Interface mutations in a minibinder against a bacterial DNA methyltransferase

The target is a bacterial site-specific DNA methyltransferase (adenine-specific), possibly a single domain of it. The site is a helical surface on which hydrophobic side chains lie among charged and polar ones, and the binder is a 92-residue minibinder. All structures and binding outcomes here are computed, not measured.

Target sequence: MKQQELTAKNLKSALWETLNEVRSGKMEPGQADSVASQAREILRTTNTQLRVAQQSKRPVAVDVINFAEK

Starting binder sequence: DDFEKELRKLVKEIIEDNDDDDETEEFQEIVTNIIVDIIEKLVEKAKKKSKKEKKEIIKDVKIAFSIFGKLLGVKKSPKLLKLLKKVIKRVQ

Here is the predicted structure of the unmutated complex.
């Protein structure tokens, strides 16, 4: 899997492909719900990291640094 | 584009209604961009399509909004329904 899969752009692409797979019959609606729930958990984890940075008075760019990691 | 501005405003309101104190502005912007971008792709897909093809795209929109509900952690949001109706109208 690509390192960029955890970016907001990759998350959007995964949700778009999920939509297409449900419509084509390749994915059950329940599987799509699971993908969306996973996406929500990723986003909420990012939000927690941002909240921690704000409480420590660090710049808002922490999530970019954390996800770029190299 | 007035349509995009209205979408962004309504999505942000849905996010704020669902989780008042936990959300950073950066989180709201990330989630809003994901949702608005997918909506705009669906609207663009519908341009220059026949009435029959637009009905198929409305099915896509309904699936997308089921995904959005799960992504946002909402079940029956009047604002999410309002957003859905706006998108369906735009596709038609």
């Amino acid at each position: 899997m690509k390192q960029q899969e955890l970016t907001a752009k990759n998350l959007k692409s995964a949700l778009w492909e999920t939509l297409n797979e449900v419509r084509s019959g390749k994915m059950e609606p329940g599987q799509a719900d699971s993908v969306a729930s996973q996406a929500r958990e990723i986003l909420r984890t990012t939000n927690t990291q941002l909240r921690v940075a704000q409480q420590s008075k660090r710049p808002v760019a922490v999530d970019v640094i954390n996800f770029a990691e190299k | 584009d007035d349509f995009e501005k209205e979408l962004r405003k309504l999505v942000k309101e849905i996010i704020e209604d669902n989780d008042d104190d936990d959300e950073t502005e950066e989180f709201q912007e990330i989630v809003t961009n994901i949702i608005v971008d997918i909506i705009e792709k669906l609207v663009e897909k519908a341009k220059k399509k026949s009435k029959k093809e637009k009905k198929e795209i409305i099915k896509d929109v309904k699936i997308a909004f089921s995904i959005f509900g799960k992504l946002l952690g909402v079940k029956k949001s009047p604002k999410l329904l309002k957003l859905l109706k706006k998108v369906i109208k735009r596709v038609q």

Initially, binder helix 2 lies against target Lys12, Trp16, Leu19 and Leu43, and the preceding loop meets target Asn47, Leu50 and Arg51. Helix 3 runs from target Arg23 across Leu19 to Arg40. Each variant adds binder mutations to the parent, the best design at that point.

The first variant carries E26K, F27M and K70I. In helix 2, Glu26 grazes target Leu50 and Phe27 rests on Leu43 and Asn47; in helix 3, Lys70 meets target Asp33 and Ala36. With these mutations, the binder likely ranks above the starting design, and it becomes the parent. Lys26 settles against target Leu50, Met27 adds Thr46 and Leu50, and Ile70 adds Ser37. Flexible methionine may follow the surface better than a rigid ring, although no mutation is isolated.

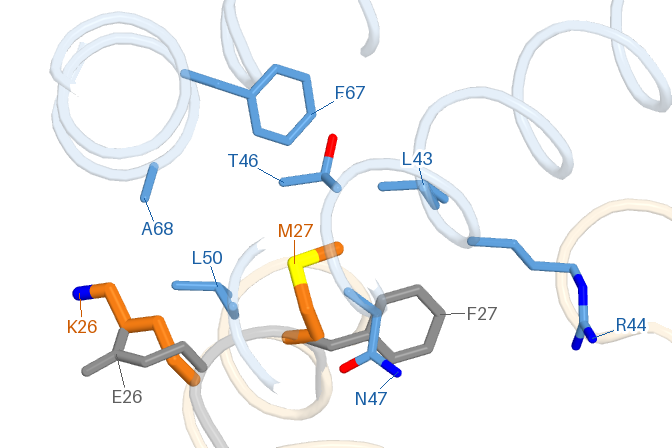
F27M and E26K near target Leu43, Thr46, Asn47 and Leu50, with old side chains gray, new ones orange and target residues blue. Only one of the repeated predictions is pictured each time, with dashes for its possible hydrogen bonds; the text counts only contacts that most of the models share.

K41I, D60E and I70A alter binder Lys41, which lies on target Trp16, Asp60, which forms a salt bridge with target Arg23, and Ile70, which covers target Asp33, Ala36 and Ser37. Modelled binding moves neither up nor down, and the parent stays. Ile41 and Glu60 keep their neighbors, but the salt bridge disappears and Ala70 hardly reaches the target, suggesting that these lost contacts matter little or are offset.

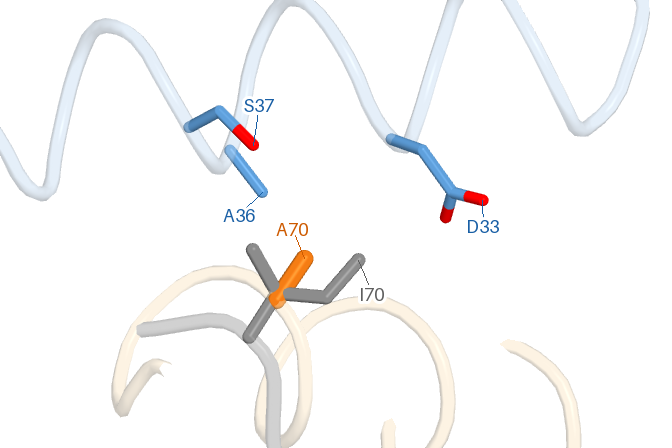
I70A beside target Asp33, Ala36 and Ser37.

K26M replaces the lysine on target Leu50, and L72Y a helix 3 leucine with a backbone hydrogen bond to target Arg40. Predicted affinity turns out lower. Met26 adds target Ala68, but Tyr72 loses the hydrogen bond and only brushes Arg40, perhaps because its ring fits poorly there.

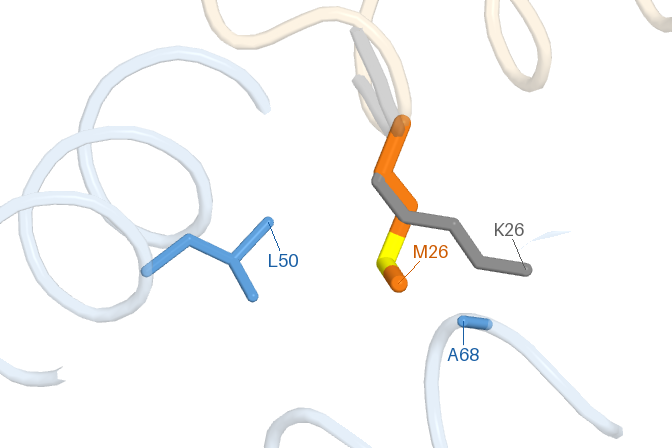
K26M beside target Leu50 and Ala68.

I34E, K59F and L71N change binder Ile34, against target Lys12, Lys59, against target Arg23, and Leu71, set among target Leu15, Ala39 and Leu43. The variant likely ranks far below the parent. No reliable bound arrangement emerges, so its contacts are unknown. Placing polar groups where aliphatic side chains were packed is a plausible cost.

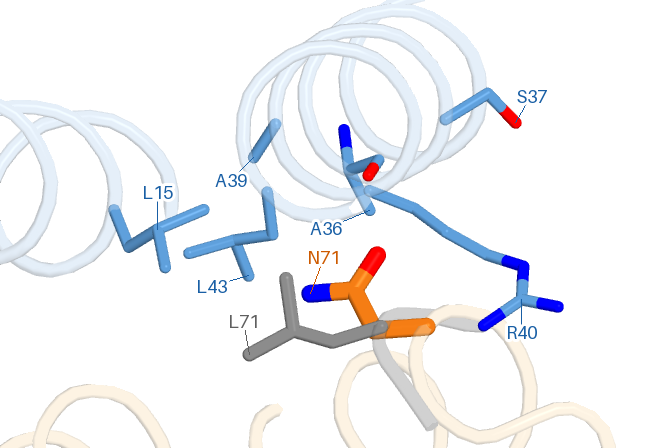
L71N laid onto the parent's pose, near target Leu15, Ala39, Arg40 and Leu43.

D60I, I67L and L71K all fall in helix 3, where Asp60 pairs with target Arg23, Ile67 lightly touches target Leu19 and its neighbors, and Leu71 occupies the same hydrophobic patch. Per the model, binding moves sharply downward, again without a dependable pose. Both polar replacements of binder Leu71 accompany large losses, which suggests that this position needs a nonpolar side chain.

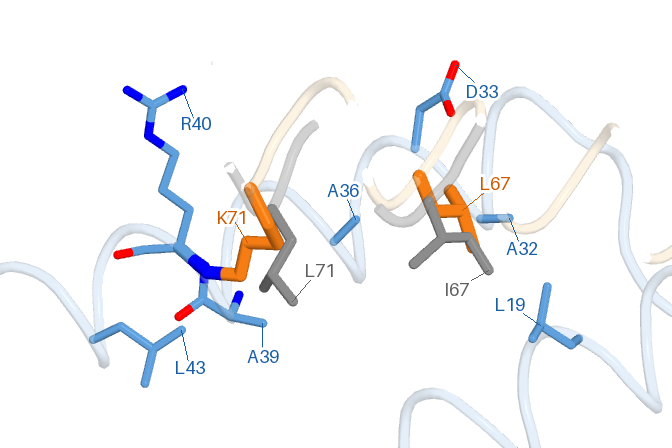
L71K and I67L near target Leu19, Ala36, Ala39 and Leu43.

E23Y replaces a loop glutamate that skims target Asn47, while L71V shortens the leucine on target Leu15, Ala39 and Leu43. Computed affinity turns out higher, and both mutations carry forward. Tyr23 lies against target Leu43, Arg44 and Asn47, Val71 contacts target Leu15 and Ala36, and binder Ile38 also reaches Leu15. The ring probably adds buried surface while valine keeps position 71 nonpolar.

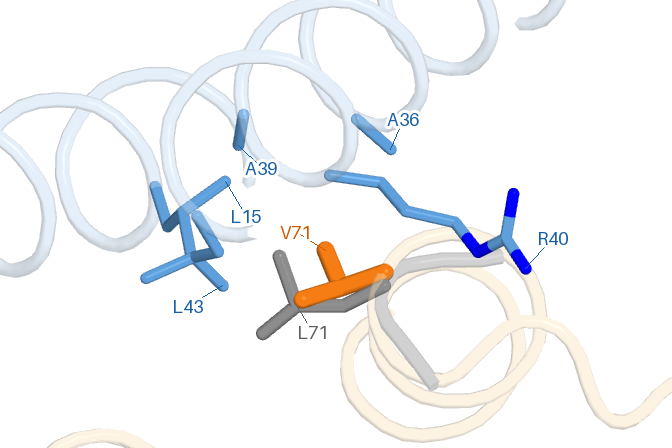
L71V among target Leu15, Ala36, Ala39 and Leu43.

D22S and D37H remove aspartates that form salt bridges with target Arg51 and Lys12, respectively, and V31T alters a valine on target Leu43. This binder likely ranks alongside the parent, which is retained. Ser22 preserves the backbone hydrogen bonds, His37 still leans on target Lys12, and Thr31 scarcely meets Leu43. The two salt bridges appear dispensable.

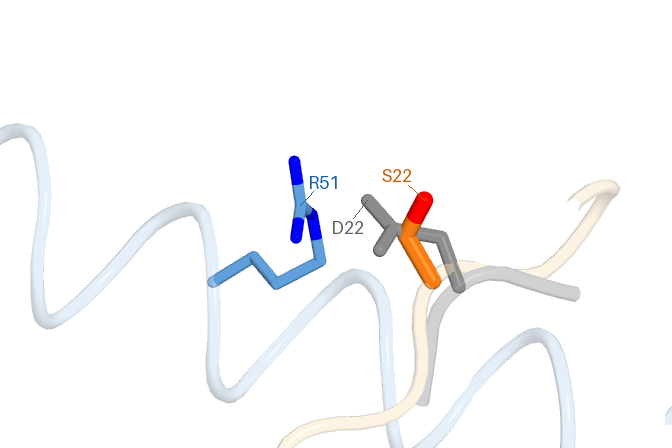
D22S beside target Arg51.

D21N neutralizes a loop aspartate paired with target Arg40 and Arg44. With it come I30L and I34F in helix 2, where Ile30 touches target Ala68 and Ile34 touches Ala8 and Lys12. Modelled binding moves downward. Leu30 and Phe34 reach more of the target, but Asn21 makes only a hydrogen bond to Arg40, and binder Ile38 and Val71 lose target Leu15. The new ring, now on Leu15 itself, may crowd them out.

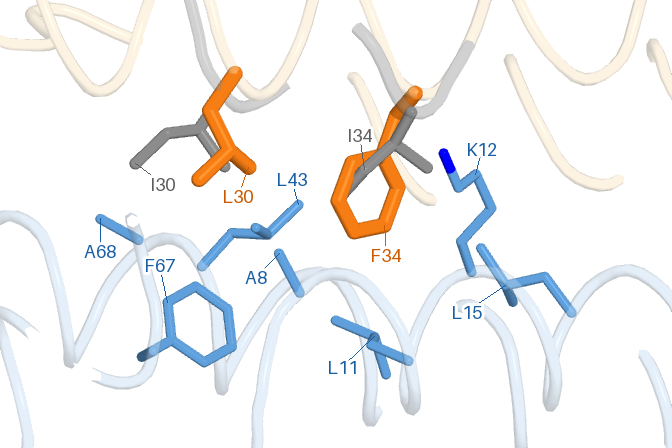
I34F and I30L near target Ala8, Lys12, Leu15 and Phe67.

D21E lengthens that loop aspartate, D60H replaces a partner of target Arg23, and L72I alters a leucine now only grazing target Arg40. Predicted affinity turns out lower. Glu21 keeps both salt bridges but loses a backbone hydrogen bond to target Asn47, and binder Tyr23 leaves Arg44. His60 touches target Leu19 and Arg23 without a salt bridge. A less well seated loop may contribute, though the contacts single out no cause.

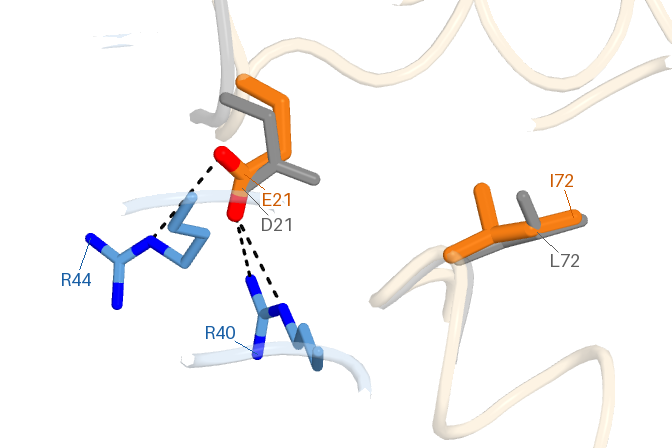
D21E and L72I beside target Arg40 and Arg44.

D21I and E56K remove acids paired with target arginines, Arg40 and Arg44 for the former and Arg23 for the latter, while V71L enlarges the valine on target Leu15 and Ala36. The variant likely ranks level with the parent and is not kept. Ile21 rests against both its arginines, Lys56 makes no lasting contact, and Leu71 regains its earlier packing. Binder Asp20 now pairs with target Arg44, possibly compensating for the missing loop charge.

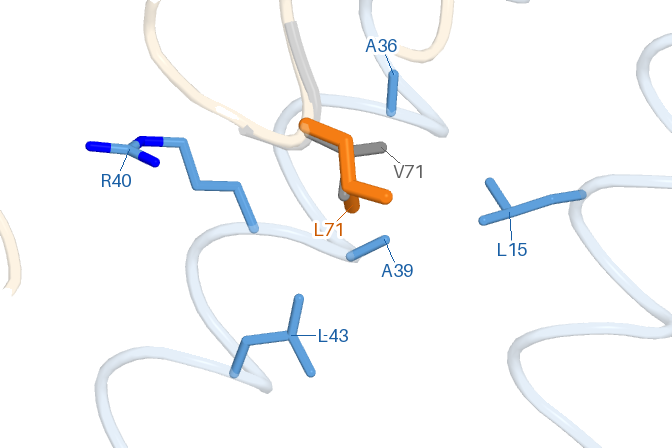
V71L among target Leu15, Ala39, Arg40 and Leu43.

D22N, L42W and S66G change the loop aspartate paired with target Arg51, a helix 2 leucine on target Trp16 and Leu19, and a helix 3 serine with no stable contact. Per the model, binding weakens. Asn22 hydrogen-bonds to target Arg51 and Gly66 stays free, but neither Trp42 nor binder Ile63 packs against Leu19. The indole may be too bulky here, and glycine may destabilize the helix.

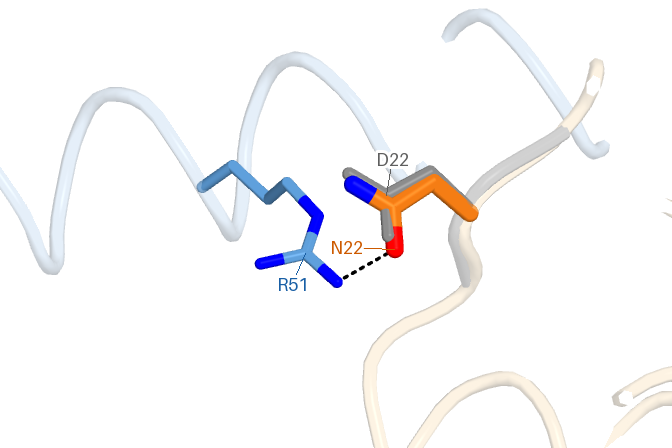
D22N beside target Arg51.

D21L removes the loop charge facing target Arg40 and Arg44, while I34Y and I38F replace isoleucines that together cover target Ala8, Lys12, Leu15 and Trp16. Expected affinity turns out much lower. The pose is too uncertain to assign contacts, but two rings on successive turns could keep helix 2 from lying close to the target.

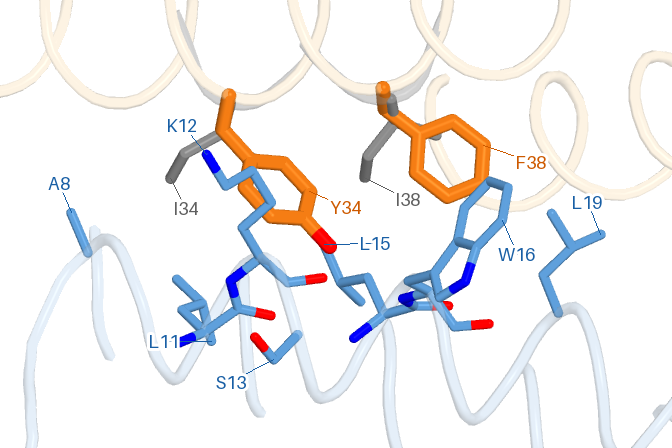
I34Y and I38F laid onto the parent's pose, near target Ala8, Lys12, Leu15 and Trp16.

V31Y, I38W and D60Q alter the valine on target Leu43, the isoleucine on target Lys12, Leu15 and Trp16, and the aspartate paired with target Arg23. The binder likely ranks far below the parent. Tyr31 and Gln60 keep their neighbors, without the salt bridge, and Trp38 extends to target Leu19. However, binder Leu42 loses Leu19 and binder Tyr23 loses Leu43, so the large rings seem to displace existing packing.

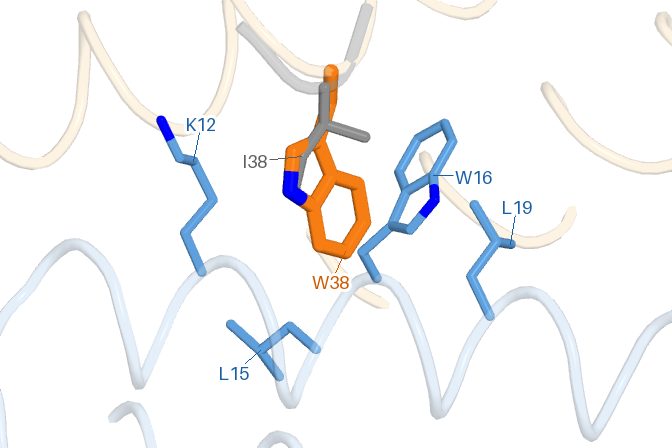
I38W near target Lys12, Leu15, Trp16 and Leu19.

K26E reverts the lysine on target Leu50, K45E reverses a helix 2 charge with no persistent contact, and D60G removes the side chain paired with target Arg23. Modelled binding moves upward, and this variant becomes the parent. Glu45 now forms a salt bridge with Arg23, Glu26 and Gly60 make only glancing contacts, and binder Ile30 gains target Phe67. The arginine may be better served from helix 2, although the three effects cannot be separated.

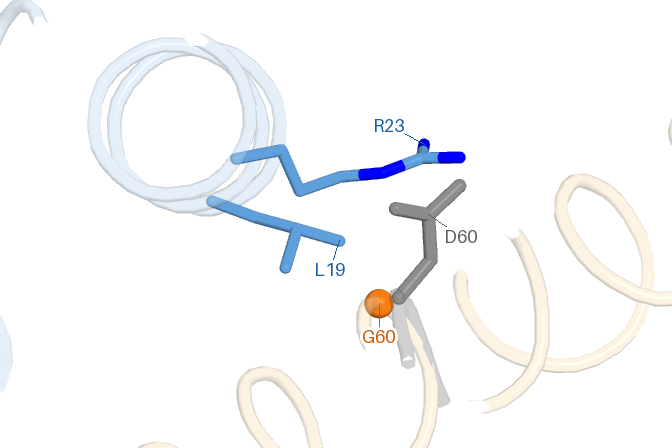
D60G beside target Leu19 and Arg23.

K59E, I67L and I70H lie in helix 3, where Lys59 now has no steady partner, Ile67 rests on target Leu19, and Ile70 covers target Asp33, Ala36 and Ser37. Predicted affinity is essentially unchanged, so the parent stays. Glu59 remains free, Leu67 adds target Ala32 and Ala36, and His70 hydrogen-bonds to target Asp33 and Ser37. These bonds may only repay the cost of shedding water.

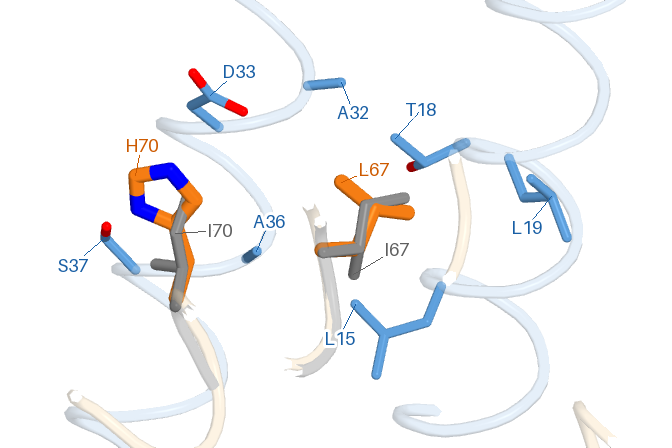
I70H and I67L near target Leu19, Ala32, Asp33 and Ser37.

S66R replaces a serine now just within reach of target Asp33, and I67L again alters the isoleucine on target Leu19. The variant likely ranks alongside the parent and is set aside. Arg66 meets target Pro29 and pairs with Asp33, while Leu67 adds the same two alanines. Immobilizing a long arginine may cancel the benefit of its salt bridge.

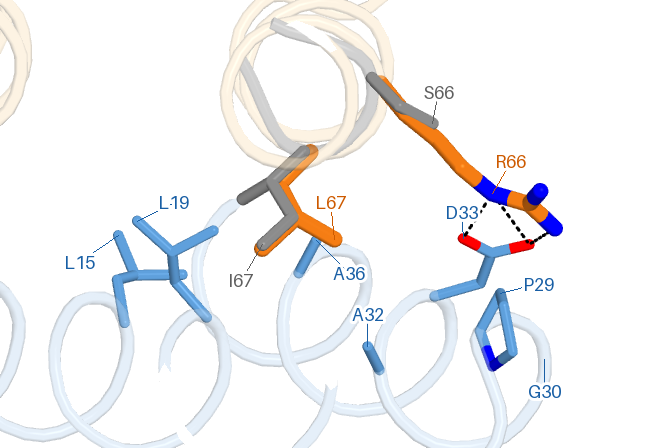
I67L and S66R near target Leu19, Pro29, Asp33 and Ala36.

Y23F, I38T and E45P change the tyrosine on target Leu43, Arg44 and Asn47, the isoleucine on target Lys12 and Trp16, and the glutamate paired with target Arg23. Computed binding moves downward. Phe23 keeps the tyrosine's contacts, but binder Thr38 and Asp37 no longer pack against target Lys12, and Pro45 loses the salt bridge. Reduced hydrophobic cover, the missing charge and proline's strain on a helix could all contribute.

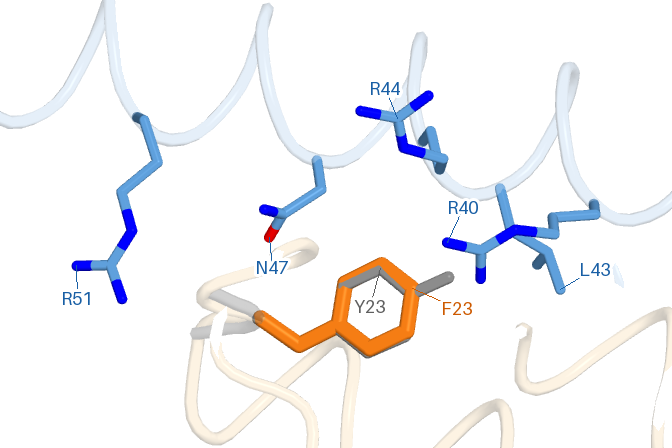
Y23F near target Leu43, Arg44, Asn47 and Arg51.

The best design overall is the parent produced by K26E, K45E and D60G. It differs from the start by E23Y, F27M, K45E, D60G, K70I and L71V, and is predicted to bind far better, with a confidently modelled interface.

Final binder sequence: DDFEKELRKLVKEIIEDNDDDDYTEEMQEIVTNIIVDIIEKLVEEAKKKSKKEKKEIIKGVKIAFSIFGIVLGVKKSPKLLKLLKKVIKRVQ

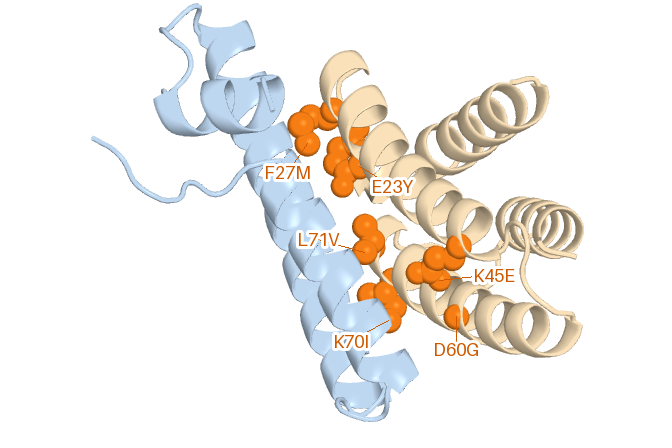
The final complex, with the target pale blue, the binder pale orange and side chains that differ from the start as orange spheres.

The predictions favor a binder face of moderately sized hydrophobic residues, although every inference rests on combined mutations. Binder Ile34, Ile38 and Leu42 cover target Lys12, Trp16 and Leu19, while binder Ile63 and Ile67 meet Leu19 from helix 3. Valine or leucine suits position 71, against target Leu15. Around target Leu43 and Asn47, the favored binder has methionine at 27, an aromatic ring at 23 and backbone hydrogen bonds along loop positions 21 to 24.

The favored design also sets binder Asp21 against target Arg40 and Arg44, and binder Glu45 against target Arg23, whereas positions 37 and 70 tolerate different side chains. The predictions argue against polar residues at 34, 38 and 71, aromatic rings at 31, 34, 38 and 42, and proline at 45. They do not reward added contacts as such, particularly where a larger side chain displaces its neighbors from the target.